A helical minibinder against a DUF2017 domain-containing protein

The site on this DUF2017 domain-containing protein poses a problem of mixed chemistry. Leucine, alanine and phenylalanine side chains lie among acidic and basic ones, spread over several helices and loops. A binder must cover the nonpolar patches while leaving the charges between them either paired or exposed to water.

Target sequence: MSGNFEALPGGGAAVALDEVEISILRSLAVQLLELIGPGDEPAQGEDPLAALFAEGPSERPTDPALARLFPDAYGDDDEELRAAAAEFRRFTENDLRSRKRDDALAVVRSLDGLSAAGEGGAVLKLTHEESLRWLGALNDLRLTIGTRLEVTDEDEMGELYRLPDSDPRKPMVMAYLWLGALQETLVETLMP

Starting binder, 64 residues with two helices: MKFTEEQEKEFREILKKYMREDDEADELAETTGDAKKVIEAFDKANDDYAEDMNKFYKKVKKEQ

This is the structural model for those sequences.
């Protein structure tokens, strides 16, 4: 059964997730971490082979989702402005990037905790603080998926909900709607 | 090219505003019970950030 978050006695929230749901949510959180990038320090002391194959993020033409989270001057062909912005943002957006990374990591840690306990499907329990991190992560996921679906308002959402099962966009639409429901029910658990 | 000190300050204020609005959405989540309003608050924070940054970059280009 697709679970909703429910308030726990004494605080916090719980949701029942099956193995498939855990896998999907973890994969989305990992993809969000990859989209955000390695953080505020130059890559070093990591896997040496990864460094040899790492290209700079200078060519990310398929990253409208990244631009939604970290707005940039991509719509302007002024290369000097773009370069100045990229250099300045590398050092200036560290706190924002760290916040988004911490939110996504909280999701991964919560789900890996279930796997470490030897459960494939289980009841996930979140503390109040974990719930706030999950809200941020769910919001970031919803924004990035929505951008890729080109969702701009509620009328378009209603139309996407009615897509036939054969439409290749249907799985991503279902994920988008599911994340919205998770976010909505999580918010409802935070009110005392 | 490099941003001027004033341009760097403006960028930082835009970022600070976004982070404040995001925090306010978290606070709203703890008090309102209206999930739609909370989600709208997160959406507004992100939309404001995108709009403010777009305006900032256009302004910087004009000042070149």

All structures and effects on binding described here are computed predictions, not measurements.

The first mutant combines E8→D + V38→A. In the starting design, binder E8 on the first helix lies against target F88, and binder V38 on the second meets target V187. Predicted binding is far weaker, and no reliable bound arrangement emerges. Both side chains become shorter and may fail to reach their partners, but their effects cannot be separated.

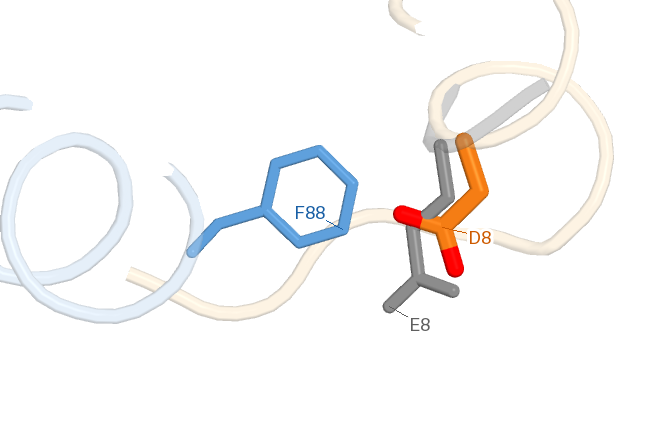
E8→D beside target F88, with the mutant laid onto the earlier pose, the old side chain gray, the new one orange and the target blue. The close-ups each come from a single predicted structure, whose polar contacts are dashed; the text counts only contacts that most of the models share.

E8→L alone replaces the glutamate touching target F88 with a nonpolar side chain. Again the result is much weaker predicted binding, without a dependable pose. Leucine might seem a natural partner for an aromatic ring, so glutamate probably offers something beyond nonpolar contact, although the contacts do not reveal what.

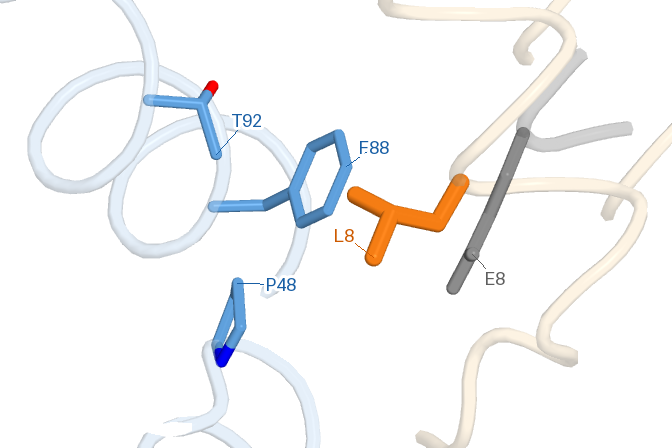
E8→L with target P48, F88 and T92.

F3→L alters the binder's N-terminal loop, where the phenylalanine rests on target L81, A84, A85 and F88. Binding is predicted to be far weaker, and the binder's placement becomes uncertain. Leucine is still hydrophobic, which suggests that this patch needs the breadth and flat shape of a ring.

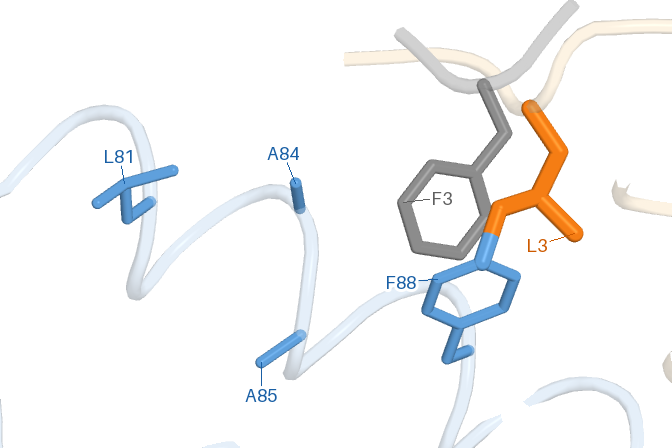
F3→L among target L81, A84, A85 and F88.

E8→K + Y57→W reverses the charge beside target F88 and enlarges a second-helix ring that contacts target D72, A73, L81 and A85. The pair makes predicted binding much weaker and leaves no trustworthy complex to inspect. Tryptophan may be too bulky, but the loss of binder E8 could be enough on its own.

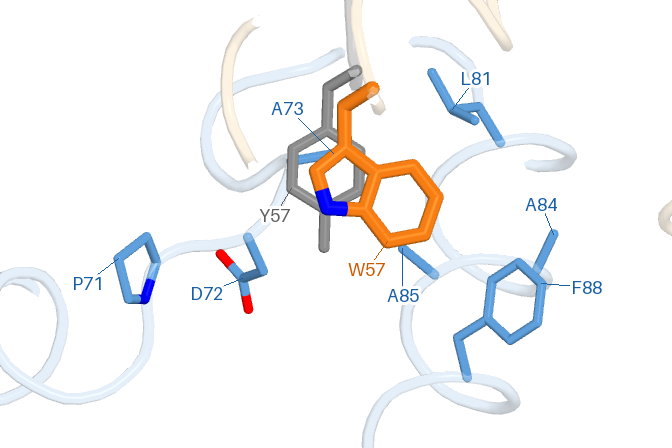
Y57→W with surrounding target residues, including D72, A73, L81 and A85.

M19→Y + D23→E changes neighbouring turns of the first helix. Binder M19 lies against target D95, L96 and R99, while binder D23 forms a salt bridge with that same arginine. Predicted binding is far weaker, with no well-defined pose. A rigid ring may fit poorly where flexible methionine sits, or the longer acid may misalign the ion pair.

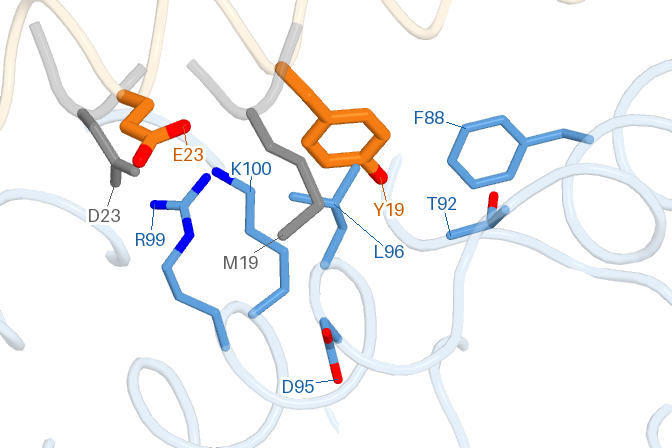
M19→Y + D23→E near target D95, L96, R99 and K100.

A29→L enlarges a first-helix residue that only grazes target L135, V187, L190 and M191. This mutant has weaker predicted binding. The leucine does settle against target L135 and L190, but binder F3, F11 and L15 lose their respective contacts with target L81, E93 and T92. Added bulk at one end of the helix plausibly unseats the other end.

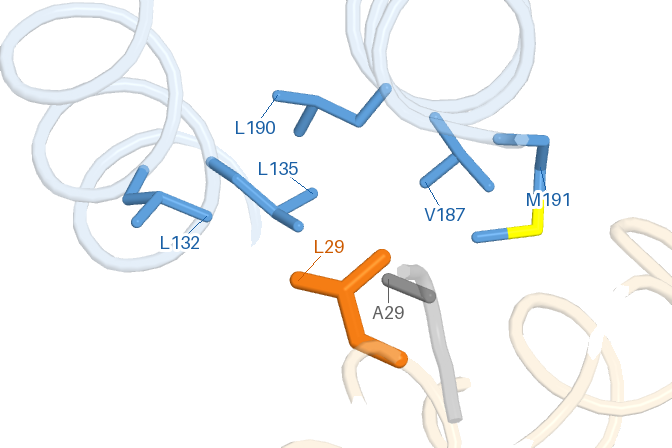
A29→L with target L132, L135, V187, L190 and M191.

F3→R puts a charged side chain in place of the ring covering target L81, A84, A85 and F88. Much weaker predicted binding follows, and the binder cannot be placed with confidence. As with leucine, the likely cost is the missing ring, perhaps compounded by bringing a charge onto a nonpolar surface.

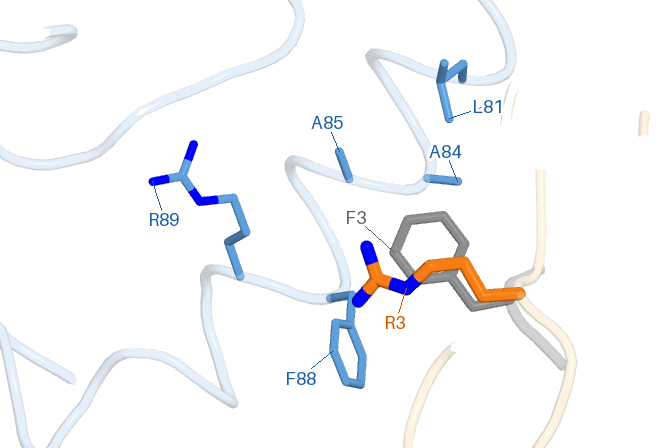
F3→R laid onto the earlier pose, with target L81, A84, A85, F88 and R89.

M1→V shortens the binder's first residue, which touches target L81. Predicted binding is weaker. Valine contacts target E80 instead, while binder F3 loses target A84 and binder N46 loses target L143. The long, unbranched methionine may help to seat the loop that carries F3.

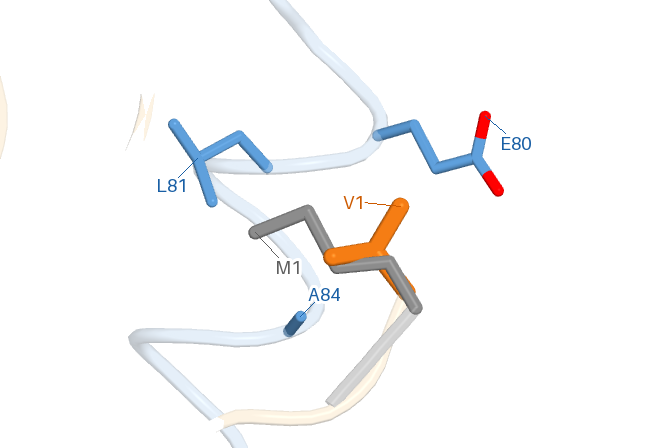
M1→V beside target E80, L81 and A84.

G33→N, still on the starting design, adds a side chain in the loop between the binder's helices, where glycine brushes target E188 and M191. Predicted binding is stronger, and this mutant becomes the running best. The asparagine itself hardly reaches target M191, but binder A29 now rests on target L190 and binder T32 on target M191. In exchange, binder E30 and A35 lose contact with target L132 and E184, and the salt bridge from binder D43 to target R142 opens. The benefit seems indirect, perhaps because a less flexible loop holds its neighbours against the target's C-terminal end.

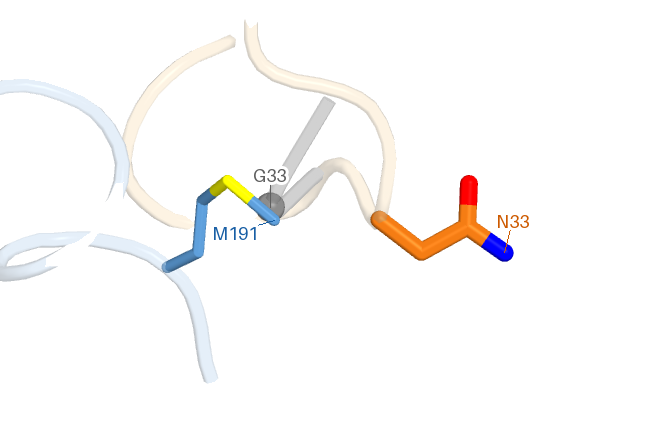
G33→N beside target M191.

With N33 carried forward, E8→I + D22→E changes the binder's contact with target F88 and lengthens an acid paired with target R99. Binding is predicted to be weaker than for the running best. Isoleucine still touches F88, and binder E22 bridges target R99 and K100, but it also approaches the like charge of target D140. Elsewhere, hydrogen bonds rearrange, and binder R12 and A50 lose target F88 and P71. Repulsion may offset the added salt bridge, though replacing E8 may also be responsible.

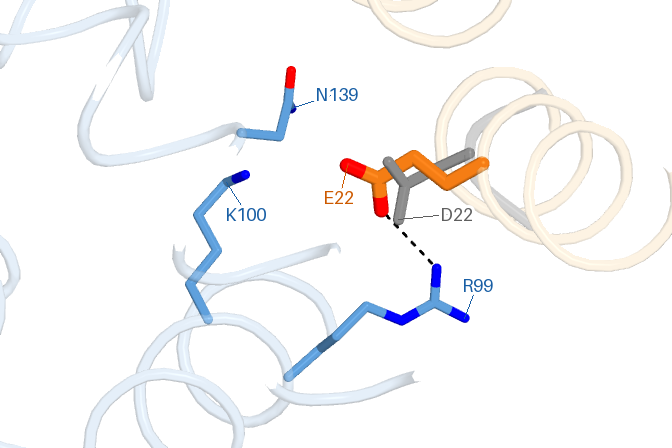
D22→E with target R99, K100 and N139.

M1→L + Y49→F alters two separate regions. In the running best, binder M1 touches target E80 and L81, with a backbone hydrogen bond to E80. Binder Y49, on the second helix, lies against target P71 and L96 and hydrogen-bonds to target E93. The outcome is far weaker predicted binding and an unresolved pose. Removing the tyrosine hydroxyl could leave E93 without a partner, but the branched residue at position 1 may share the blame.

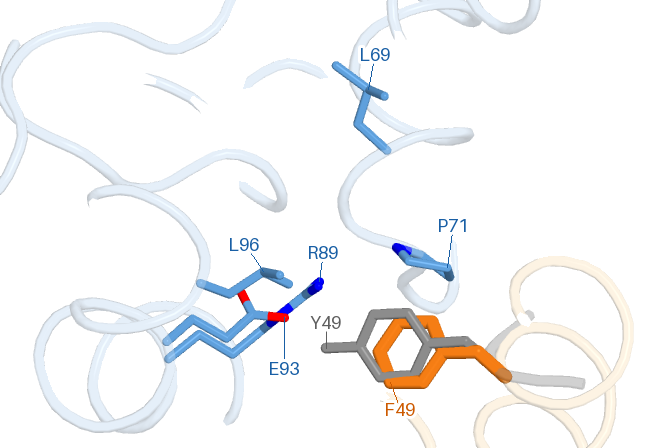
Y49→F laid onto the earlier pose, with target L69, P71, R89, E93 and L96.

R12→K + N46→A trims one residue on each helix. Binder R12 touches target F88 at this stage, while binder N46 meets target L143 and makes a backbone hydrogen bond with target R68. Together the mutations give stronger predicted binding, and both join N33 in the running best. Lysine lies against target T92, alanine only skims R68 and L143, and binder D43 regains its salt bridge with target R142. Smaller side chains may let the helices settle more favorably, but neither mutation is tested alone.

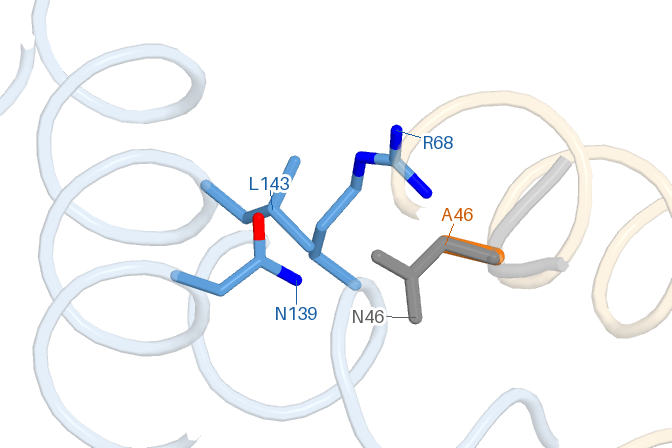
N46→A near target R68, N139 and L143.

On this new background, F3→R + E8→D replaces both the ring over target L81, A84, A85 and F88 and the glutamate beside F88. Predicted binding is much weaker. The arginine touches F88 and forms a salt bridge with target E87, leaving the rest of the patch, while the aspartate scarcely reaches F88. Binder Q7 and F56 move onto F88, but binder M1, F11 and L15 each give up contact elsewhere. A new ion pair apparently cannot make up for the disturbed packing.

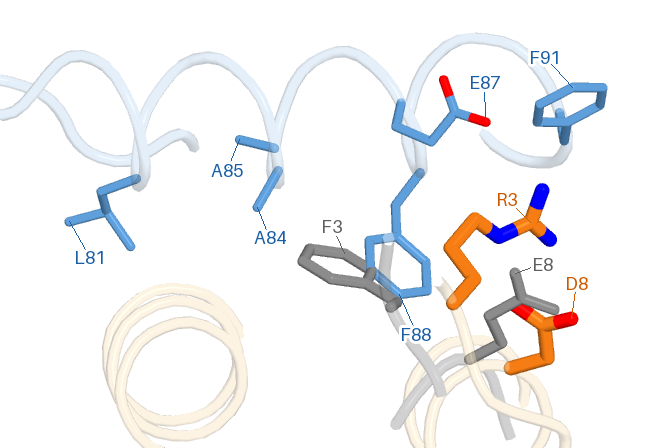
F3→R + E8→D with target L81, A84, A85, E87, F88 and F91.

M1→L + Q7→D exchanges a methionine now resting on target E80, L81 and A84, along with a first-helix glutamine that has no steady partner. This mutant is predicted to bind far more weakly, and its position is uncertain. All the mutants that replace M1 fare worse, consistent with a preference for methionine, although aspartate could also destabilize the helix.

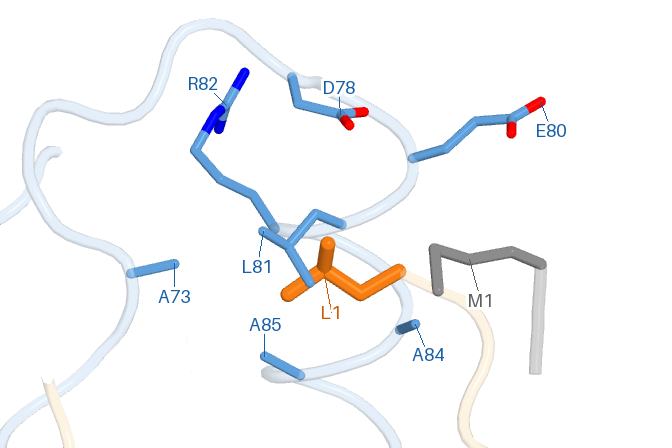
M1→L laid onto the earlier pose, with nearby target residues including E80, L81 and A84.

F11→R + N54→H replaces a first-helix ring that contacts target F88, R89, T92 and E93, plus a second-helix residue with no lasting target contact. Predicted binding comes out far weaker. Arginine makes a salt bridge with target D72 and a hydrogen bond to target T92, while histidine remains unengaged. Binder F3 loses target A84, and binder L15 loses target T92 and E93. Loss of the ring's packing is the likelier cause, though the pair does not isolate it.

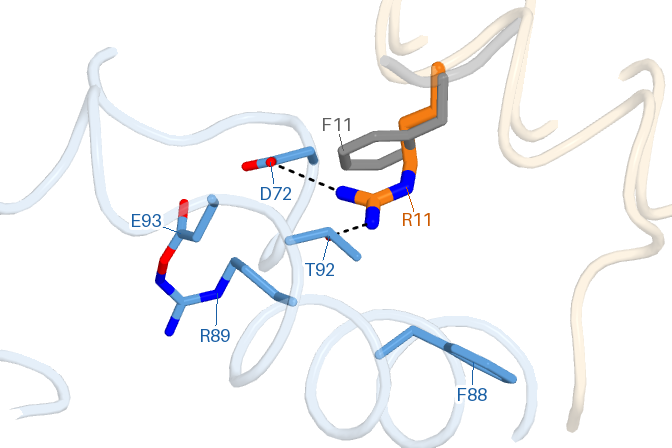
F11→R among target D72, F88, R89, T92 and E93.

The best design overall carries G33→N + R12→K + N46→A. Its predicted binding is far stronger than that of the starting design, and its interface is modelled with confidence.

Final sequence: MKFTEEQEKEFKEILKKYMREDDEADELAETTNDAKKVIEAFDKAADDYAEDMNKFYKKVKKEQ

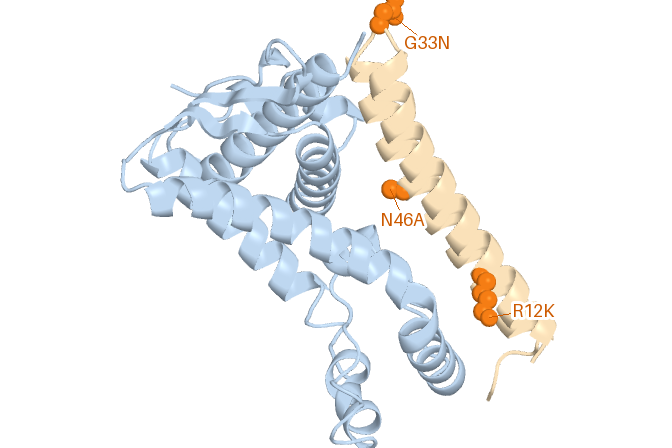
The whole final complex, with the target pale blue, the binder pale orange and the side chains that differ from the start as orange spheres.

The predictions favor a binder that covers the target helix from L81 to L96 with well-fitted nonpolar side chains. Single mutations give the clearest support to an aromatic ring at binder position 3, methionine at 1 and glutamate at 8. Binder F11, M19, Y49 and Y57 extend this surface, with Y49 also hydrogen-bonding to target E93, though their evidence comes from paired mutations. Around them, the final model matches charges: binder D22 and D23 with target R99, binder D43 with target R142, binder D47 with target R68, and binder K61 with target D76 and D77.

The predictions also favor asparagine at binder position 33, and lysine at 12 together with alanine at 46. They disfavor trading interface rings for arginine, placing branched side chains at position 1 and adding leucine's bulk at 29. Against this target, a new local contact is expected to be a poor bargain when it loosens the packing around binder F3, F11 and L15.